Substitutions in a minibinder against a Pseudomonas GTP cyclohydrolase II domain-containing protein

The target is a GTP cyclohydrolase II domain-containing protein from Pseudomonas.

Target sequence: MPEFQVLDAAWGATITNDIGKFYVGAMQANYKGRIFHHMFIYRNLMSPVPLRIQSACALGHIAGDQECDCCTQMTDAMHTLNRLDNGLIIYTDEHDGRGRGLVSKVRVYTERQQHNLSSLDACMRLGLDYDLRDFDQIAEILKHLDIVDVYLLSESAEKKAALESRGVKTHVMSPA

Starting 63-residue minibinder: PPKRKFSKDDAEAYEVLKFRVEAAPELKDKLRKIVERNLAEIEFSEKVKKPEKAWKELLKKLQ

Backbone model:
Amino acid sequence: MPEFQVLDAAWGATITNDIGKFYVGAMQANYKGRIFHHMFIYRNLMSPVPLRIQSACALGHIAGDQECDCCTQMTDAMHTLNRLDNGLIIYTDEHDGRGRGLVSKVRVYTERQQHNLSSLDACMRLGLDYDLRDFDQIAEILKHLDIVDVYLLSESAEKKAALESRGVKTHVMSPA
Amino acid sequence: PPKRKFSKDDAEAYEVLKFRVEAAPELKDKLRKIVERNLAEIEFSEKVKKPEKAWKELLKKLQ
Repeated sequence: MPEFQVLDAAWGATITNDIGKFYVGAMQANYKGRIFHHMFIYRNLMSPVPLRIQSACALGHIAGDQECDCCTQMTDAMHTLNRLDNGLIIYTDEHDGRGRGLVSKVRVYTERQQHNLSSLDACMRLGLDYDLRDFDQIAEILKHLDIVDVYLLSESAEKKAALESRGVKTHVMSPA
Repeated sequence: PPKRKFSKDDAEAYEVLKFRVEAAPELKDKLRKIVERNLAEIEFSEKVKKPEKAWKELLKKLQ
């Protein structure tokens, strides 16, 4: 049984917002026995493709939570794609709460607020793993799309390592 | 006429475009048009003279 399998996908819709006009796609995938749902926001896909890997954040992206800096990260990515007239955002629903999901995320917020803790300390207190996300799936998605050379719009060594371990050439911003 | 104030997104776009100029010189004409569009859209204030100079120098490399 394959580790990664596309179950369904749709492409080529357009949306228009205050930033610009974008193509939209969606994919349902099985990865390591779990179902994932990915949204794609894109312009041209010229190699090396500028890439933003975005975890869902319902509290920030939908409810407008101002504590979370991830809510502006999506908007910033769309601005960058518009400036470049090129690139891809991959938004993964099941990465909310660092892969633990929305219920767990709310429990972590409650613990943080009741005891004035960091997210890490709250997770430790609740007996939760801090981060369950597996970015190797993103590399499998990219290869399925014939995208094997990207410019990562992030300084995350973890994301770069995951993509390169699966054969996606990954450029990052120049070191300071 | 300018359509937006200079922001961190413009700084990020500059770095990506600078990389592409060096990595894919065959795209010179397309990159020039992209840089020209951004220069026309960004309002550079006195506080962002270094970014303005950098964007303009990038365009010179594409002429």

All structures and outcomes described here come from computation, not from measurement.

Mutant 1. Against the target, the D10E mutant is predicted to perform worse than the parent (the best design so far, here the starting sequence). The edit lengthens an acidic side chain in binder helix 1 by one methylene. Neither design can be placed reliably on the target, so no contact explains the loss, and the edit is dropped.

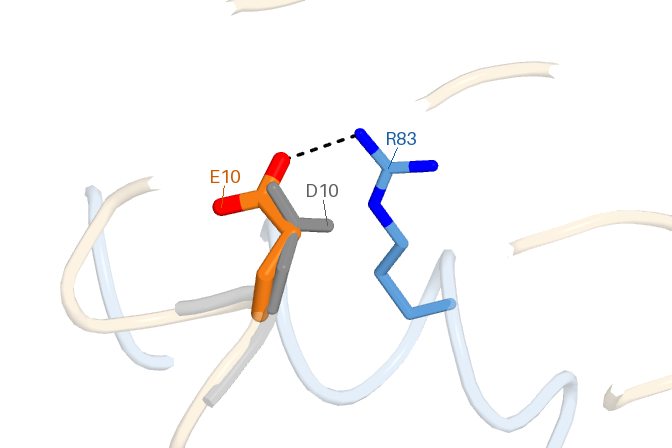
Binder edit D10E near target R83, with the old side chain in gray, the new one in orange and the target residue in blue. Each close-up shows one of several predicted models, with close polar atoms joined by dashes; a bond that most other predictions lack is treated as absent in the text.

Mutant 2. With D10N and N38S, the predicted interaction is undermined. The first edit removes a charge from binder helix 1, and the second shortens a polar side chain in helix 2. The binding mode is uncertain before and after, and the two effects cannot be separated. Neither edit is kept.

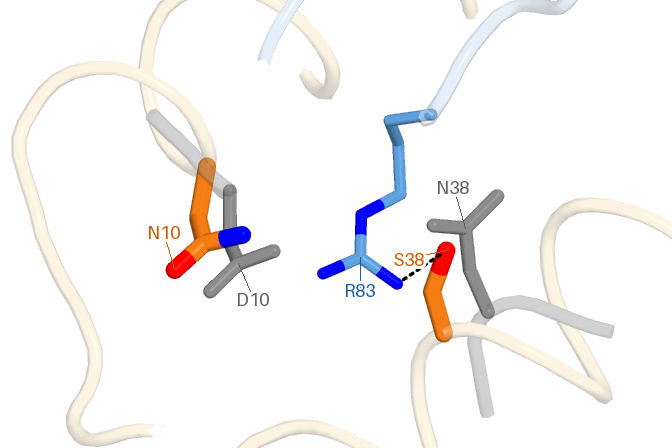
Binder edits D10N and N38S, shown with target R83.

Mutant 3. For F19M, the prediction flags a possible affinity loss. A flexible thioether replaces an aromatic ring in binder helix 1. The flat, rigid ring may offer a better packing surface, but neither complex is defined well enough to show it. The binder keeps F19.

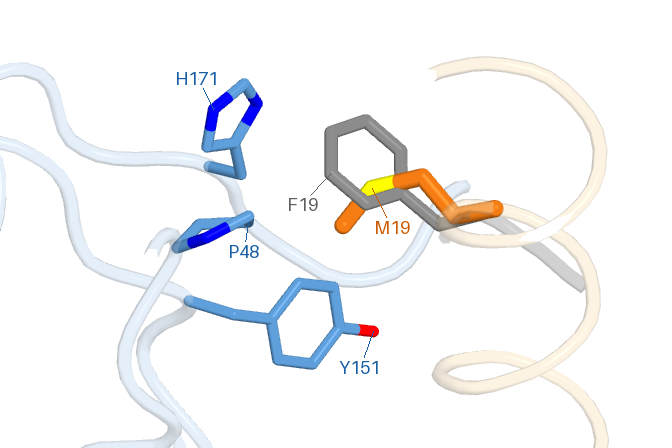
Binder edit F19M, shown with target P48, Y151 and H171.

Mutant 4. With D10H, predicted binding holds roughly steady versus the parent. Exchanging the helix 1 carboxylate for an imidazole leaves the binder's placement unresolved, so contacts do not reveal why histidine is tolerated where glutamate is not. The starting design remains the parent.

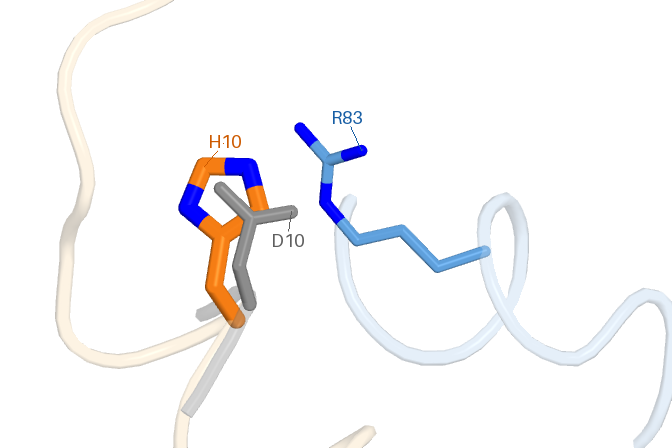
Binder edit D10H, shown with target R83.

Mutant 5. Against the target, the D9Y mutant is predicted to perform better than the parent. With aspartate at this helix 1 position there is no dependable binding mode, whereas binder Y9 hydrogen-bonds to target D76 and lies against D76, H79 and R83 on a target helix. Tyrosine plausibly suits the site because its ring covers these side chains while its hydroxyl can donate to a carboxylate that aspartate would repel. D9Y is carried forward in the new parent.

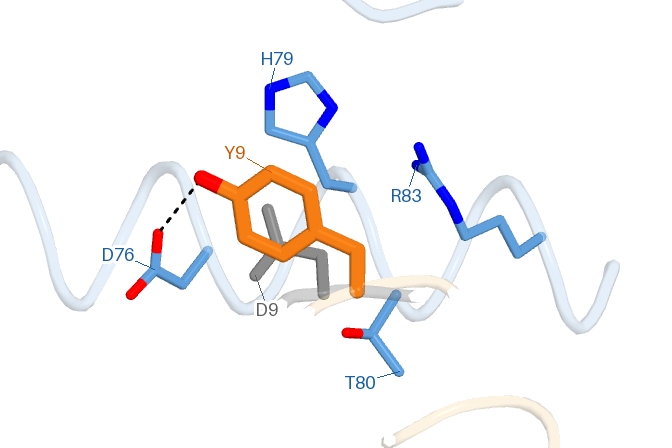
Binder edit D9Y, shown with target D76, H79, T80 and R83.

Mutant 6. Due to E12K, the modelled interaction is weakened. In the parent, E12 of binder helix 1 hydrogen-bonds to target T80 and rests against T80 and M173. The mutant has no well-defined placement. Lysine reverses the charge and cannot accept a hydrogen bond from a threonine hydroxyl, which may account for the loss. The edit is discarded.

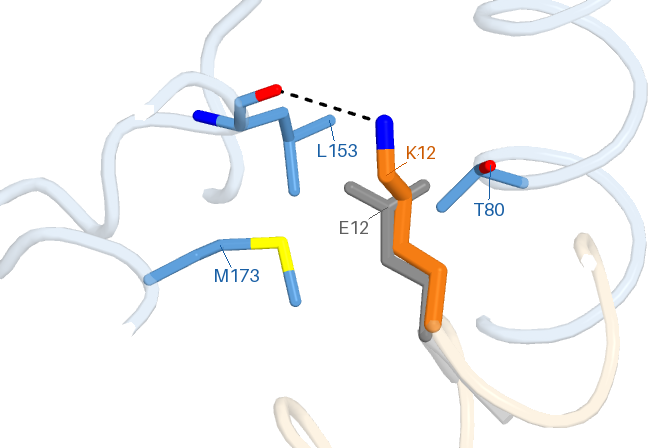
Binder edit E12K, shown with target T80, L153 and M173.

Mutant 7. The pair Y9K and I34F is flagged for a predicted loss of affinity. Binder Y9 engages target D76, H79 and R83, while I34, in binder helix 2, contacts target L84. Lysine gives up the ring, and phenylalanine may be too bulky beside that leucine, but the mutant complex is too uncertain to tell which matters. The parent stands.

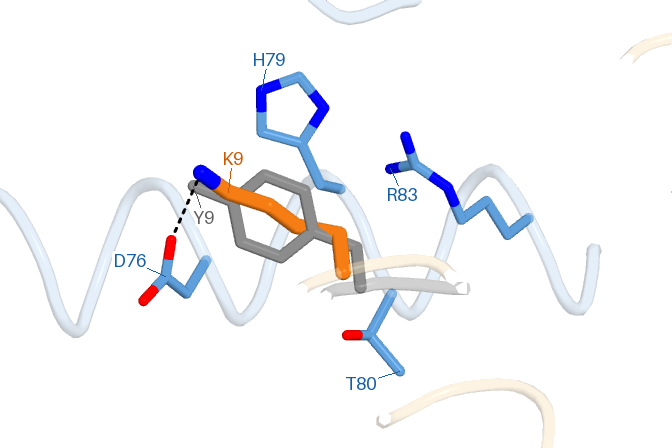
Binder edit Y9K, shown with target D76, H79, T80 and R83.

Mutant 8. With E15P, computed binding deteriorates sharply versus the parent. Binder E15 leans on target M173, and the mutant cannot be positioned with confidence. Proline lacks a backbone amide hydrogen, so the large loss probably reflects distortion of helix 1, which also carries Y9 and E12, more than the removal of that contact. The edit is dropped.

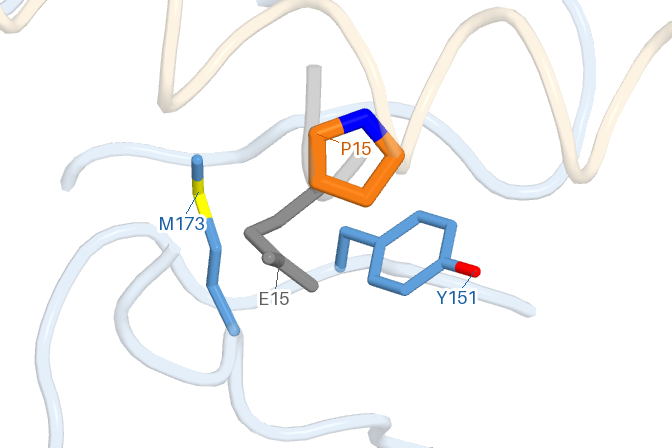
Binder edit E15P, shown with target Y151 and M173.

Mutant 9. Against the target, the mutant carrying Y9N and N38Q is expected to perform worse than the parent. Binder N38, in helix 2, sits against target R83 and hydrogen-bonds to its backbone. No reliable contacts emerge for the mutant. Glutamine may overshoot that backbone, and asparagine at position 9 may be too small to span target D76, H79 and R83 as tyrosine does. Either could be responsible, and neither is kept.

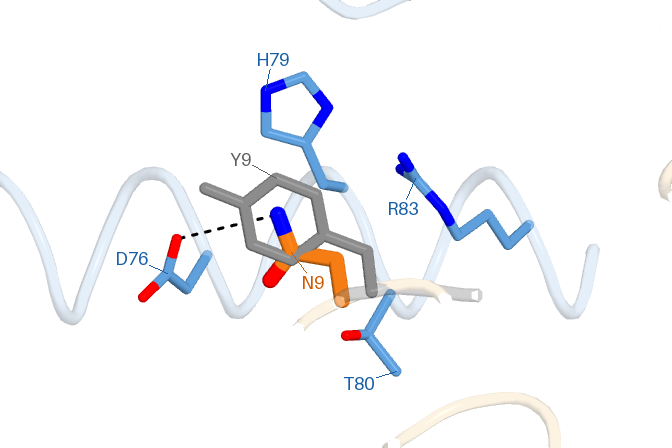
Binder edit Y9N, shown with target D76, H79, T80 and R83.

Mutant 10. Due to Y9R and N38T together, the predicted interaction is severely undermined. Both original binder residues touch target R83, and the mutant's binding mode is unresolved. Arginine could in principle pair with target D76, but it also brings positive charge toward R83. The short, branched threonine may miss the backbone hydrogen bond made by binder N38. The loss cannot be assigned to one edit, and both are discarded.

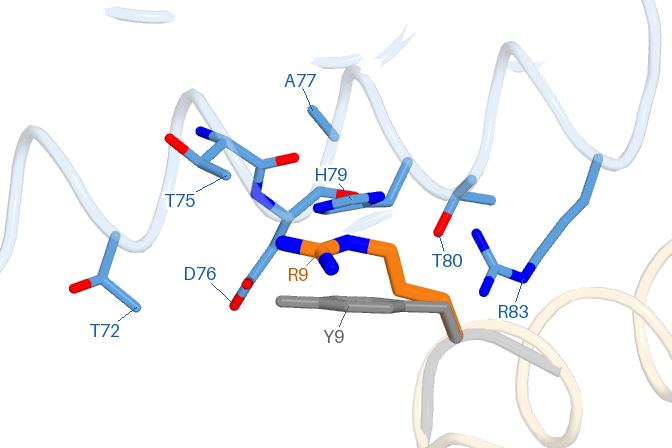
Binder edit Y9R, with the mutant superimposed on the parent's pose, shown with target residues including D76, H79, T80 and R83.

Mutant 11. For F19L, the prediction points to an affinity loss. In the parent, binder F19 nestles against target P48, from a loop, and Y151 and H171, from strands. The mutant's contacts are uncertain. Leucine, like methionine in mutant 3, is hydrophobic yet falls short, which suggests that this cluster of target rings prefers an aromatic partner. F19 is retained.

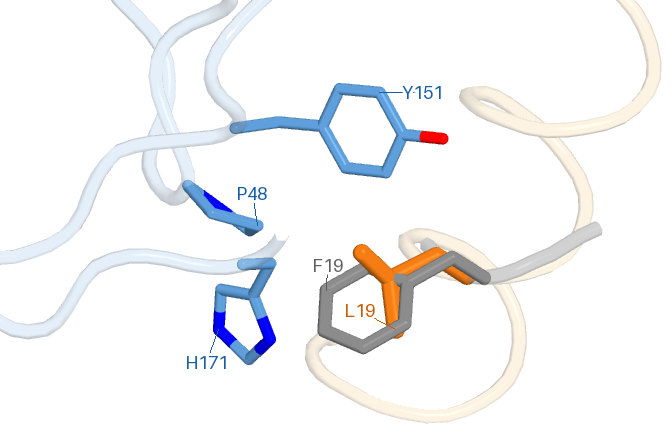
Binder edit F19L, shown with target P48, Y151 and H171.

Mutant 12. With Y9K alone, predicted binding deteriorates versus the parent. The defined contacts of binder Y9 with target D76, H79 and R83 give way to an uncertain placement. A possible salt bridge to D76 apparently does not replace the tyrosine ring and hydroxyl. This edit could therefore explain the loss in mutant 7, leaving the effect of I34F unknown. The parent is unchanged.

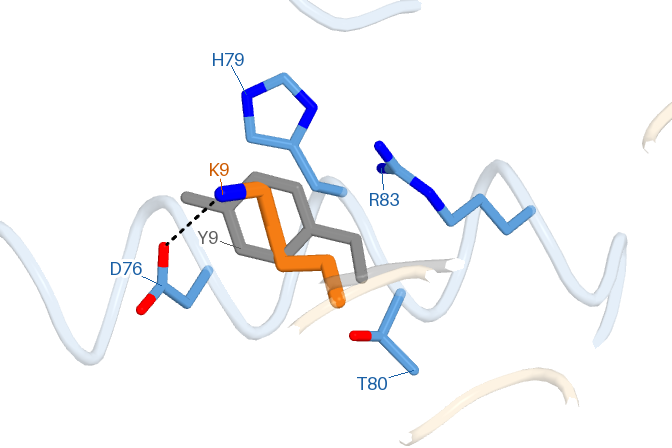
Binder edit Y9K, shown with target D76, H79, T80 and R83.

Mutant 13. Against the target, the mutant with R37Y and N38S is predicted to perform far worse than the parent. In binder helix 2, R37 hydrogen-bonds to the backbone of target N82 and R83, and its neighbor N38 to that of R83. The mutant finds no settled position. A rigid tyrosine and a short serine probably cannot reproduce these bonds, although their separate contributions are unknown. Both edits are dropped.

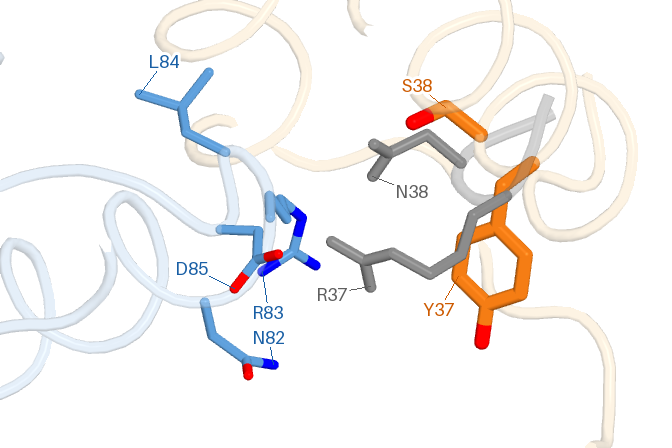
Binder edits R37Y and N38S, shown with target N82, R83, L84 and D85.

Mutant 14. Due to L17Y, the computed interaction is greatly weakened. L17 of binder helix 1 makes a nonpolar contact with target L84, whereas the tyrosine mutant yields no trustworthy complex. A likely reason is that the space beside the target leucine accommodates neither a larger ring nor a polar hydroxyl. The binder keeps L17.

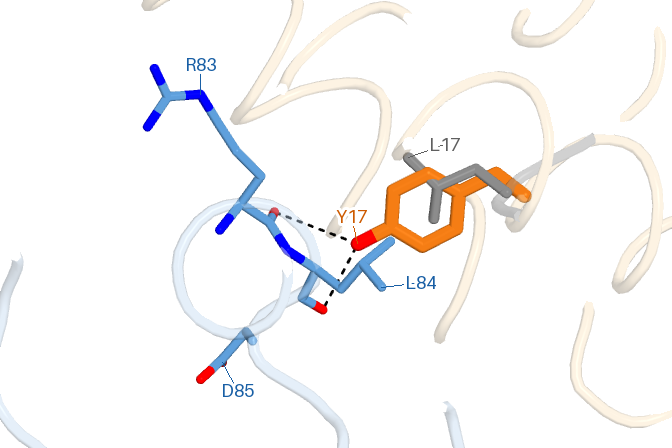
Binder edit L17Y, shown with target R83, L84 and D85.

Mutant 15. The combination of E12L and I34R is flagged for a predicted drop in affinity. Leucine cannot form the hydrogen bond that binder E12 makes to target T80, even if it might still reach M173. Arginine puts a charge where binder I34 meets the nonpolar target L84. Either mismatch could contribute, but the mutant's geometry is undetermined. Neither edit is kept.

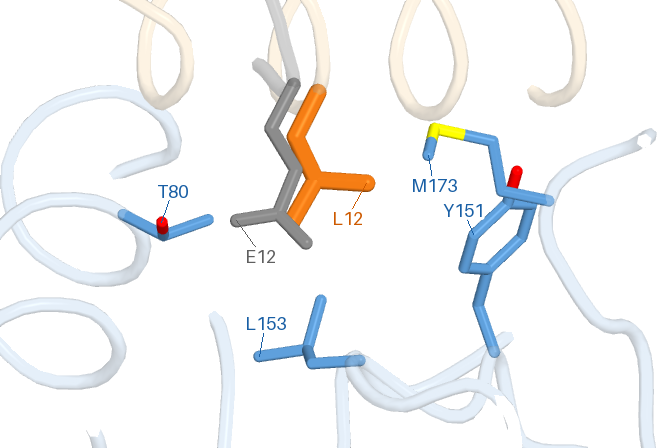
Binder edit E12L, shown with target T80, Y151, L153 and M173.

Mutant 16. With D10E and L27I, modelled binding deteriorates versus the parent. Binder D10 lies against target R83 and forms a salt bridge with it, while L27, in a binder loop, only grazes target S47. The mutant cannot be placed reliably. The parent's contacts make D10E the likelier cause, though this pair alone cannot establish that. Both edits are discarded.

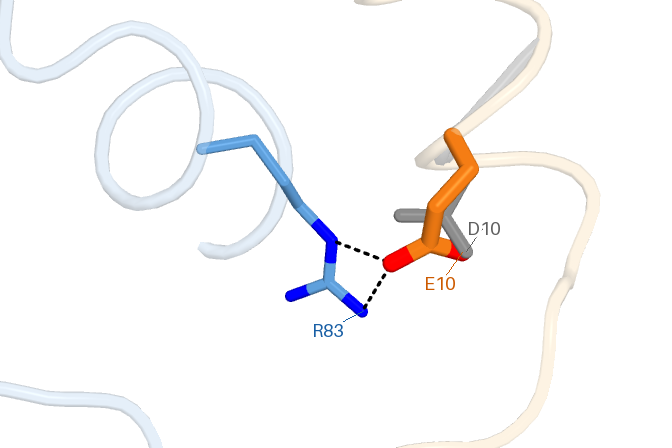
Binder edit D10E, shown with target R83.

Mutant 17. Against the target, the mutant with D10E as its only new edit is predicted to perform worse than the parent. Glutamate preserves the charge of binder D10, yet the defined salt bridge to target R83 gives way to an uncertain binding mode. The extra methylene may misplace the carboxylate. The result agrees with mutant 1 and shows that a loss occurs without L27I. D10 stays.

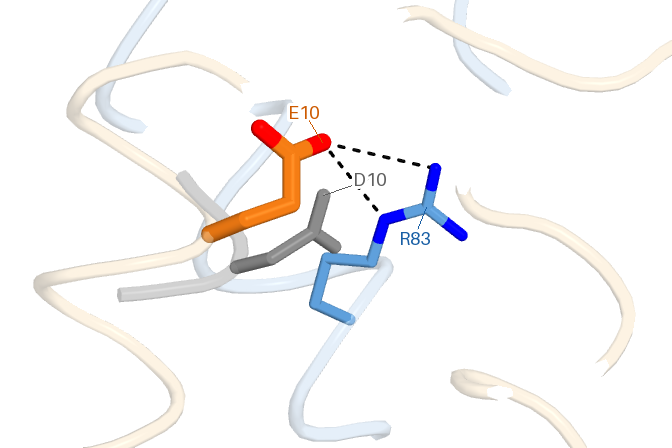
Binder edit D10E, shown with target R83.

Mutant 18. Due to R20M and K28R together, the predicted interaction is strongly reinforced. R20 of binder helix 1 lies against target M46 and P48 and hydrogen-bonds to the backbone of S47. Binder M20 keeps the packing and gives up the hydrogen bond. Position 28, in binder helix 2, has no persistent target contact as either lysine or arginine. An uncharged methionine plausibly suits the nonpolar side chains of this target loop better, but neither edit is tested alone, so the gain belongs to the pair. Both are carried forward in the new parent.

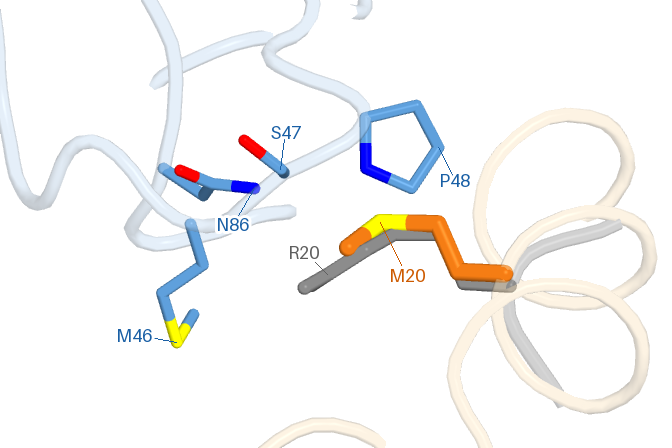
Binder edit R20M, shown with target M46, S47, P48 and N86.

Mutant 19. For V21S and E43D, the prediction suggests essentially no change in affinity. The edits put a small polar residue in binder helix 1 and shorten an acidic one in a binder loop. Neither position engages the target consistently, before or after, which fits the neutral result. The parent is retained.

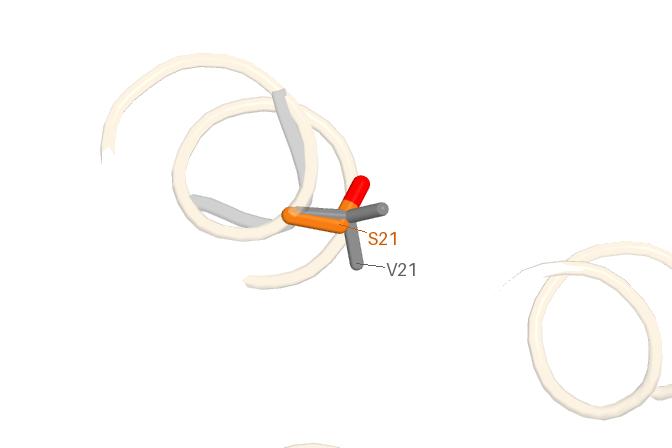
Binder edit V21S, with no target residue near enough to be drawn.

The best design overall is mutant 18, which carries D9Y, R20M and K28R. It is predicted to bind far better than the starting design, and its interface is modelled with confidence.

Final sequence: PPKRKFSKYDAEAYEVLKFMVEAAPELRDKLRKIVERNLAEIEFSEKVKKPEKAWKELLKKLQ

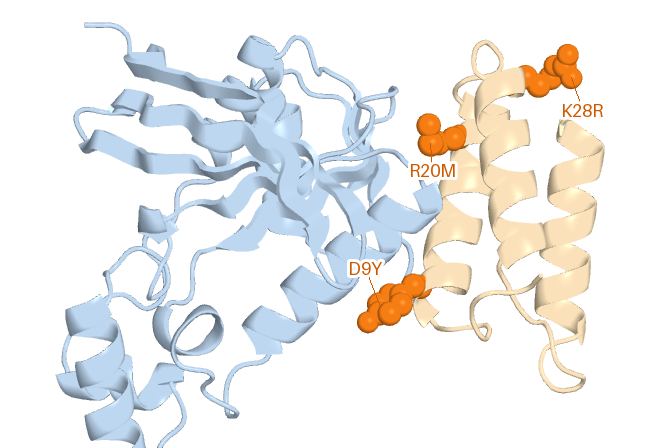
The final complex, with the target in pale blue, the binder in pale orange and the side chains that differ from the start as orange spheres.

The predictions favor a binder that meets the target helix from D76 to L84 with closely fitted polar and aromatic groups. Binder position 9 favors tyrosine, which hydrogen-bonds to target D76 and covers H79 and R83. Position 10 favors aspartate over glutamate for the salt bridge to target R83, although histidine is tolerated in the starting design. Glutamate at position 12 supplies a hydrogen bond to target T80. Binder R37 and N38 hydrogen-bond to the target backbone around R83, and every mutant that alters them fares worse, though neither is changed alone. Binder K8 adds a salt bridge to target D76 whose importance is untested.

The rest of the modelled interface is largely nonpolar. Target L84 is surrounded by the aliphatic binder residues A13, V16, L17 and I34. Target P48, Y151 and H171 favor phenylalanine at binder position 19. Target M46 and P48 are covered by binder M20, introduced together with K28R, with binder A23 also reaching P48 and binder L27 and K30 reaching M46.

The predictions disfavor proline at position 15 of helix 1 and tyrosine at position 17 most strongly among single edits, and the pairs Y9R with N38T and R37Y with N38S also bring large losses. They further argue against lysine at position 9 or 12, a longer acid at position 10, and leucine or methionine in place of the ring at position 19.